Tuning a minibinder against a putative quinol monooxygenase

A glutamate on a helix of the target marked the place where a charged patch met a stretch of hydrophobic surface. The target was a putative quinol monooxygenase from Actinomycetes, and its designed partner was an 89-residue minibinder.

Target sequence: MILITKFHARSNEAAAELRRRLLTTAASVPAETGNLGYEVCELEGRPEILYVVESWQTAVDAAGHVRRMEESGAIAGVLPLLAEPLSTTTLDTIPGERSS

Starting binder sequence: QNKKEKLSEEEKEELRQFIQLLQMFFQSFMRQLEEMVDRLEEQIKELGPDEDEKKKKRLLKIVEIMEMFAIRMRFPFWNFIVILLQLLQ

Computed backbone of the complex, before any changes:
């Protein structure tokens, strides 16, 4: 399961704070059950627009992460920094044949 | 006269209280959902091997659906809070 979330910061100062918060999260997420990747990215030419690309083994694992972010207050700290509502895309990987 | 979308300080305080109430209510709802998931997971652990395999598969599917619902419900709620927070700006 892949989650892609757009964080559009309301100002350059908010963007800097978002980067700090998201990078702090990115440092701890690899230890979480089922995490396969967690990348904090900025839009080319638009550094106030950040994308987080997450990969999880299962929907249950992704939900656990989201719950922990809410319970820790991490979500509450991010919402005032935004210029617009979050945009989230959820993707499932299409299974392919793979050689070992 | 210019009509500004800014709230008075009293109106902002009322909105802050409303936002806090909404967040508390949503957290309570999400906690109750988590408790239901925990109970389903406990039932799965208590199932015997052969006779209960079909029931175990159904319960695991329900857990998956409930967790997916939890993910999908959080984002609209947070986005509603973002819209409300913009009125405090």
């Amino acid at each position: 399961m892949i989650l892609i979330t757009k964080f559009h910061a309301r100002s350059n100062e908010a963007a800097a704070e978002l980067r700090r918060r998201l990078l702090t999260t990115a440092a701890s997420v690899p230890a979480e059950t089922g995490n396969l990747g967690y990348e904090v990215c900025e839009l080319e030419g638009r550094p106030e627009i950040l994308y987080v690309v997450e990969s999880w083994q299962t929907a249950v694992d992704a939900a656990g992460h989201v719950r922990r972010m809410e319970e820790s207050g991490a979500i509450a700290g991010v919402l005032p920094l935004l210029a617009e509502p979050l945009s989230t895309t959820t993707l499932d990987t299409i299974p392919g044949e793979r050689s070992s | 006269q210019n009509k500004k979308e800014k709230l008075s300080e009293e109106e902002k305080e009322e909105l802050r209280q409303f936002i806090q109430l909404l967040q508390m209510f949503f957290q309570s709802f999400m906690r109750q959902l988590e408790e239901m998931v925990d109970r389903l997971e406990e039932q799965i652990k208590e199932l015997g091997p052969d006779e209960d395999e079909k029931k175990k598969k159904r319960l695991l599917k329900i857990v998956e659906i409930m967790e997916m619902f939890a993910i999908r419900m959080r984002f609209p709620f947070w986005n509603f809070i973002v819209i409300l927070l913009q009125l405090l700006q």

That glutamate, target E70, formed a salt bridge with binder R74, while nearby target R67 paired with E34 on the binder's first helix. The binder's second helix supplied most of the interface, running from target A59 and V60 past L79 to the loop spanning L82 to L86. All structures and binding outcomes here came from computation, not measurement. Each mutant was made from the baseline, the best design up to that point, and compared with it.

The first mutant, binder W78→Y, was predicted to bind worse. On the second helix, the tryptophan had rested against target V66, E70, I75 and L79. The tyrosine could not be placed reliably, so its contacts were unknown, but a single ring may have been too small to span that patch.

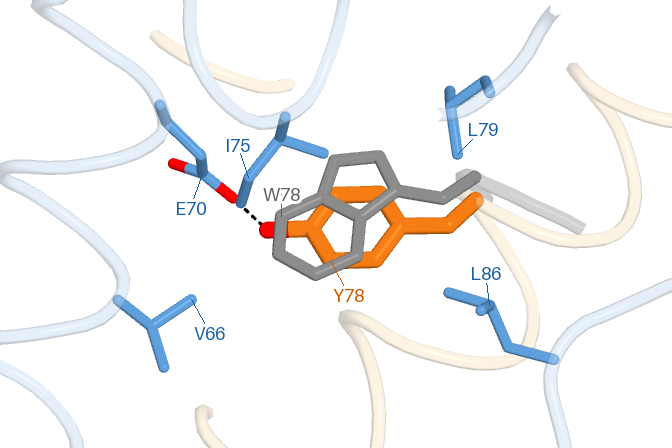
Binder W78→Y beside target V66, E70, I75 and L79, with the old side chain gray, the new one orange and target residues blue. Throughout, dashed lines are the polar contacts of just the one model drawn; the text counts only contacts that most of the models share.

One helical turn along, binder V82→F had a negative predicted effect. Valine had touched target L79 and L82, and phenylalanine reached E84 and P85 as well. Despite some gains elsewhere, binder M68 lost target M1 and A59, and binder F75 lost target L86. The larger ring may have shifted the helix at the expense of distant contacts.

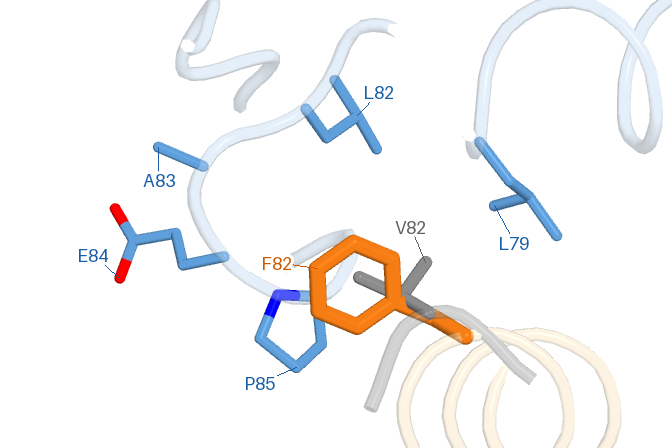
Binder V82→F among target L79, L82, A83, E84 and P85.

At the same position, V82→A was predicted to bind worse. No dependable arrangement emerged for this mutant, but alanine was probably too short to replace valine against target L79 and L82. Valine stayed.

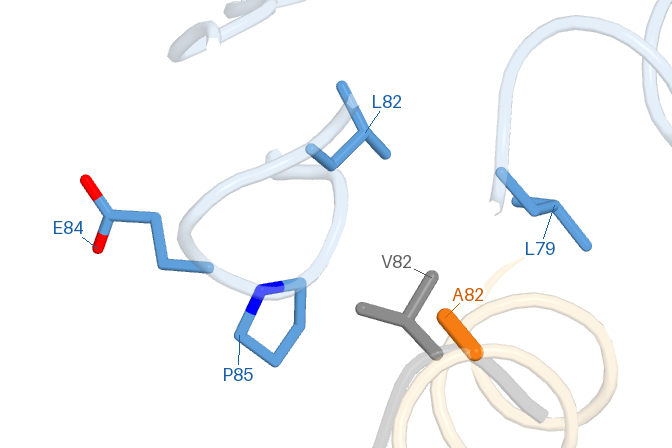
Binder V82→A with target L79, L82, E84 and P85.

Together, binder R39→A and W78→N were predicted to make binding far worse. R39, on the first helix, had made no consistent target contact, and neither new residue could be located with confidence. Losing the tryptophan's broad hydrophobic face seemed the likelier cause, although the pairing left the arginine's share unresolved.

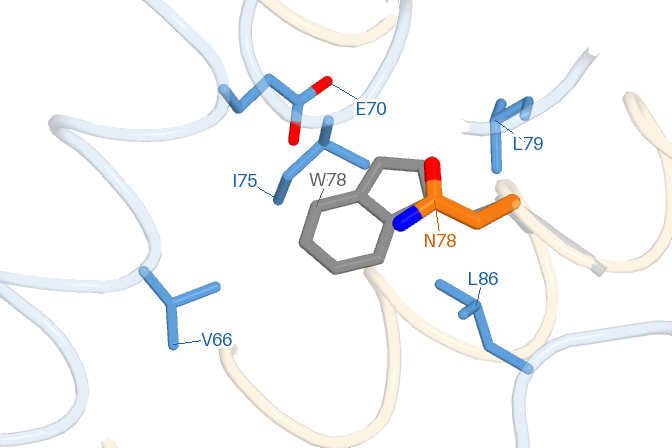
Binder W78→N facing target V66, E70, I75 and L79.

Binder I83→V left predicted binding about the same. Isoleucine had leaned on target P85, which the shorter valine only grazed. Elsewhere, binder F26 and Q27 met target E70, while binder M68 left target A59. The extra carbon appeared to matter little, and the starting design remained the baseline.

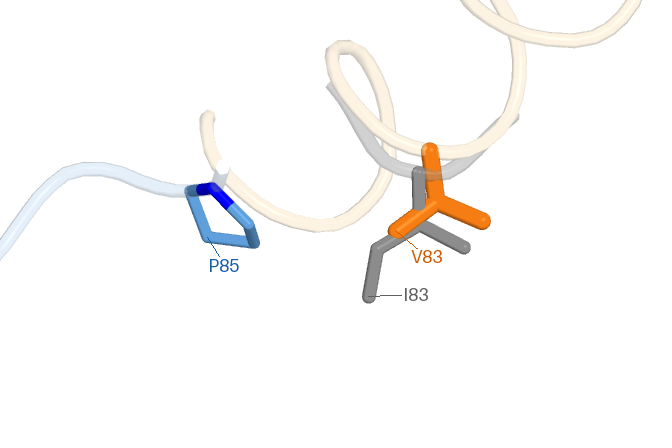
Binder I83→V next to target P85.

The predicted effect of binder F75→W was neutral. Tryptophan kept the packing against target L86 and T88 and added T5 on a strand. However, binder E67 and M68 lost their hold on target V60, M1 and A59, so gains and losses may have cancelled. The mutation was not kept.

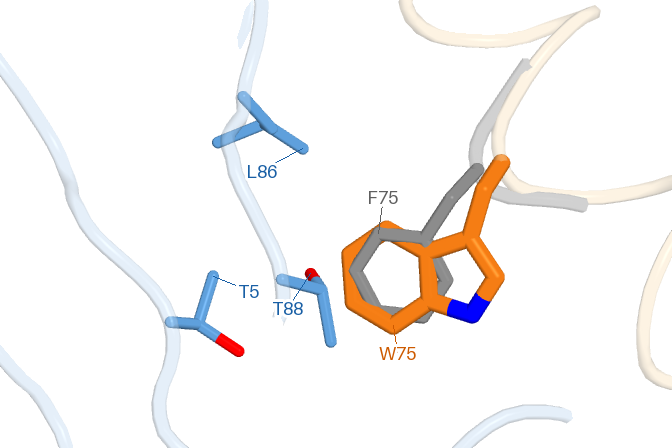
Binder F75→W against target T5, L86 and T88.

Near the end of the second helix, binder Q86→L was predicted to bind better. Glutamine had hydrogen-bonded to the backbone of target A83, and leucine packed against that residue instead. Binder V82 also gained target P85, though binder M68 lost target M1. A hydrogen bond at the rim of an interface competes with water, so covering a small nonpolar residue may have been worth more. This mutant became the baseline.

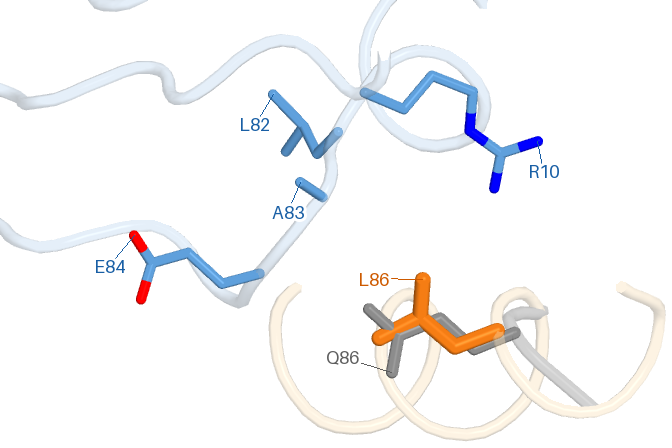
Binder Q86→L near target R10, L82, A83 and E84.

Binder I71→V made no appreciable difference to predicted binding. From the middle of the second helix, both side chains rested on target A63, suggesting that the shorter one sufficed for that contact. Isoleucine was retained.

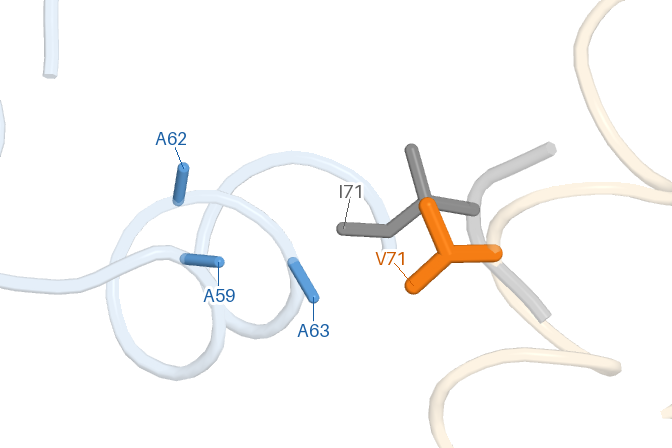
Binder I71→V opposite target A59, A62 and A63.

Binder V82→A, tried on the baseline carrying Q86→L, had a strongly negative predicted effect. Valine now nestled among target L79, L82, E84 and P85, while the alanine mutant again yielded no trustworthy placement. With both smaller and larger replacements faring worse, this spot seemed to select for size as well as hydrophobicity.

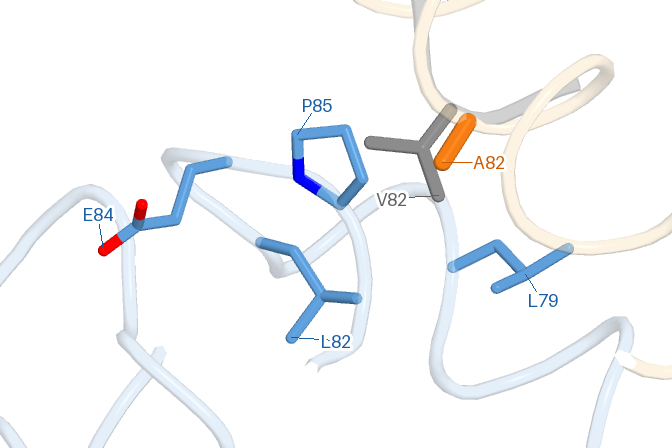
Binder V82→A amid target L79, L82, E84 and P85.

A mutant combining binder F26→Q and E67→S was predicted to bind better. On the first helix, phenylalanine had only brushed target E70, whereas glutamine hydrogen-bonded to it. On the second, glutamate had skimmed target V60, whereas serine sat against both A59 and V60. Binder M68 also gained target M1 and T90, and binder I71 gained target A62. A polar partner for the carboxylate and a small uncharged residue by the nonpolar patch were both plausible benefits, but neither was tested alone. Both entered the baseline.

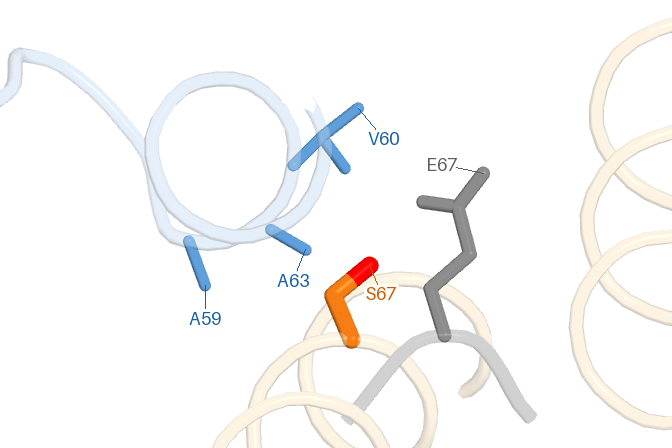
Binder E67→S alongside target A59, V60 and A63.

For binder I71→V with F75→Y, the predicted effect was negative. Valine kept target A62 and A63 and added M1 and L3, while tyrosine kept target L86 and T88, so the contacts did not explain the decline. Since I71→V had been neutral on an earlier baseline, suspicion fell tentatively on the tyrosine hydroxyl, which can be costly to bury.

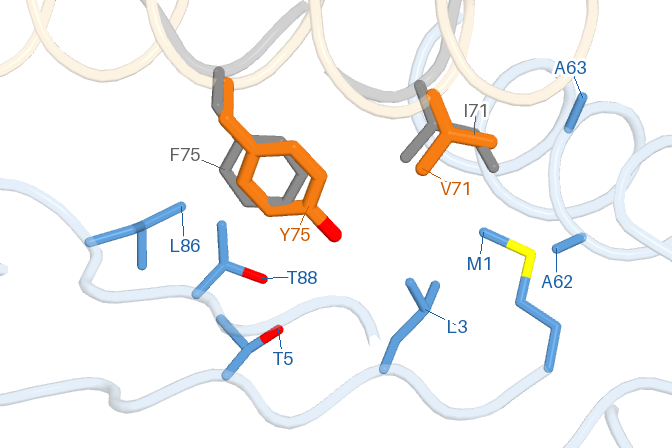
Binder I71→V and F75→Y with target M1, L3, A62, A63, L86 and T88.

With binder Q26→H and W78→L, the design was predicted to bind far worse. Histidine preserved the hydrogen bond to target E70. Leucine touched only target I75, giving up the tryptophan's packing on V66, E70 and L79 and the hydrogen bond it made to E70 in this baseline. That pointed to the missing indole ring, though a cost from histidine could not be excluded.

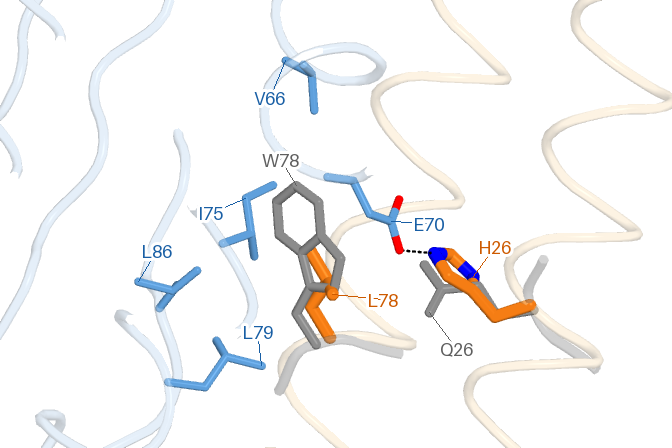
Binder W78→L and Q26→H around target V66, E70, I75 and L79.

On the first helix, binder E34→L had a negative predicted effect. Leucine still lay against target R67 and also reached A63, but it could not form the glutamate's salt bridge. Among other shifts, binder R74 lost contact with target R67. Added nonpolar packing apparently did not repay the lost charge pair.

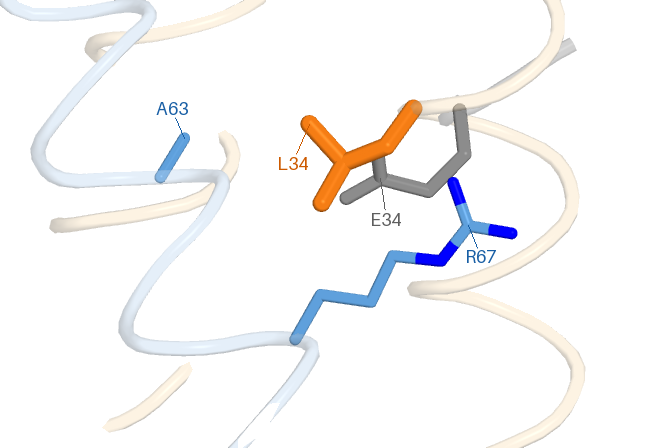
Binder E34→L beside target A63 and R67.

The binder double mutant V63→Y and R74→M was predicted to bind far worse. Tyrosine made fuller contact with target V60 than valine had. Methionine lay against target V66 and E70, but the arginine's salt bridge to E70 was gone, as were binder Q26's hydrogen bond and binder W78's packing to the same glutamate. Disruption around target E70 was a reasonable explanation, although the bulky tyrosine may have contributed.

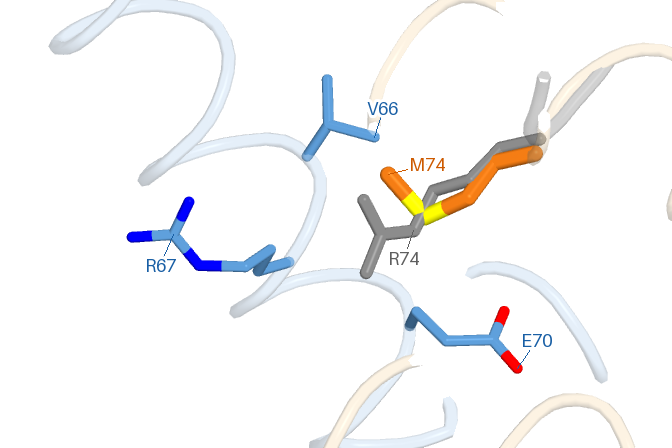
Binder R74→M facing target V66, R67 and E70.

Predicted binding was essentially unchanged by binder V63→T. Valine and the similarly shaped threonine both made only glancing contact with target V60, so the added hydroxyl probably had little to act on. The baseline stood.

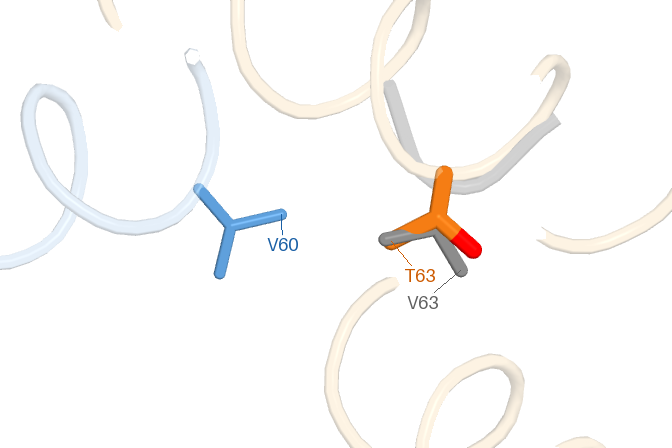
Binder V63→T near target V60.

Pairing binder F75→H with L85→I gave a negative predicted effect. Histidine hydrogen-bonded to target T88 but lost the phenylalanine's contact with target L86. Isoleucine, like leucine, covered target L79 and P80. The salt bridge from binder E34 to target R67 also disappeared. A smaller, more polar ring may have suited the site less well, but the mutations were not separated.

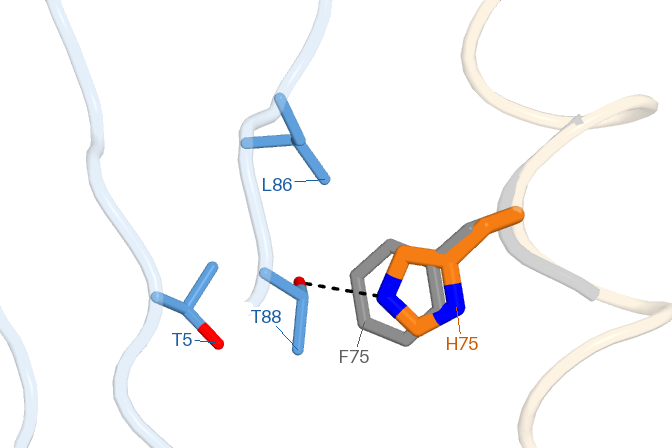
Binder F75→H with target T5, L86 and T88.

Binder N79→S was predicted to bind worse. Serine retained the hydrogen bond to the backbone of target L86 and the contact with target P85, but no longer packed against that leucine. Although binder W78 picked up contact with it, the result suggested that asparagine contributed through its shape as well as its hydrogen bond.

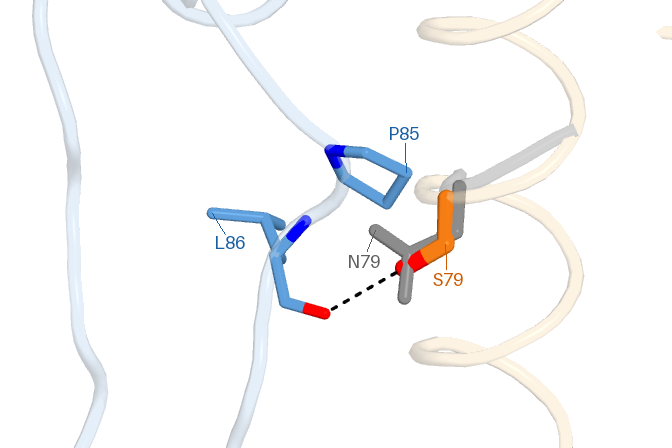
Binder N79→S next to target P85 and L86.

For binder E34→D, the predicted effect was positive. The shorter acid kept its packing and salt bridge with target R67, and binder D38 now formed a salt bridge with that arginine too. Binder R74 also regained packing against target E70. These gains seemed to outweigh the aspartate's closeness to the like-charged target E71. The mutation was carried into the baseline.

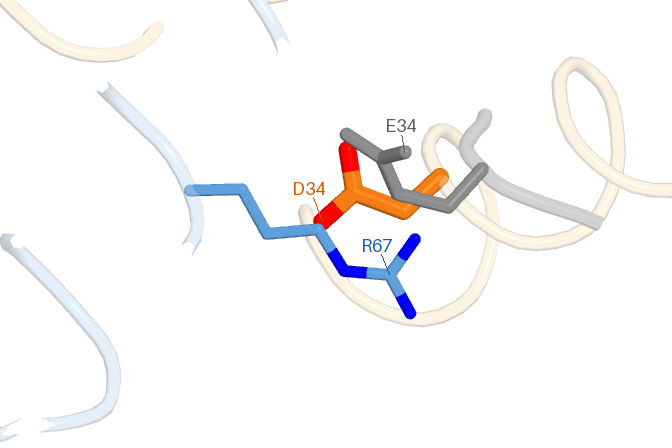
Binder E34→D opposite target R67.

Binder K45→A with R72→K was predicted to bind about as well as the baseline. Position 45 had no lasting target contact in either form, and lysine at 72 merely brushed target T90, as arginine had. Binder M68 lost target A59 without evident cost. Neither mutation was adopted.

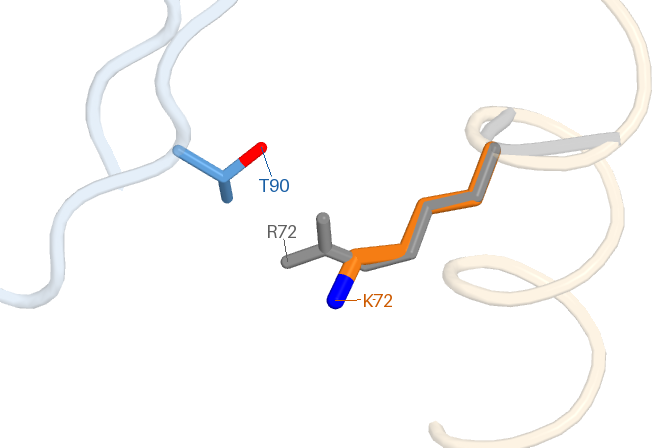
Binder R72→K close to target T90.

The best design overall thus carried F26→Q, E34→D, E67→S and Q86→L. It was predicted to bind far better than the starting design, and its interface was modelled with confidence.

Final binder sequence: QNKKEKLSEEEKEELRQFIQLLQMFQQSFMRQLDEMVDRLEEQIKELGPDEDEKKKKRLLKIVEIMSMFAIRMRFPFWNFIVILLLLLQ

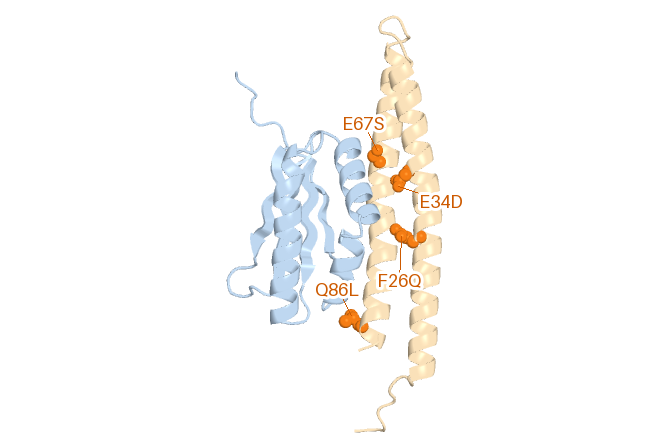
The whole final complex, with the target pale blue, the binder pale orange and side chains that differ from the start as orange spheres.

For this target, the predictions favored a closely fitted hydrophobic face on the binder's second helix. They preferred tryptophan at 78, spanning target V66, E70, I75 and L79, and valine at 82, between target L79 and the neighboring loop. A large, mostly nonpolar ring at binder 75, either phenylalanine or tryptophan, suited target L86 and T88. Asparagine at binder 79 combined packing with a backbone hydrogen bond, and leucine at binder 86 did better than glutamine against target A83.

Beside that face, the predictions favored complementary charges: an acid at binder 34, preferably aspartate supported by D38, for target R67, and arginine at binder 74 for target E70. Glutamine at binder 26 and serine at 67 were favored as a pair. Conservative single changes at binder 63, 71 and 83 were tolerated without gain. The changes to avoid, by these predictions, were shrinking binder W78 or N79, putting alanine or phenylalanine at 82, and removing the charge at 34. On the less direct evidence of double mutants, they also included a more polar ring at binder 75 and the loss of the arginine that met target E70.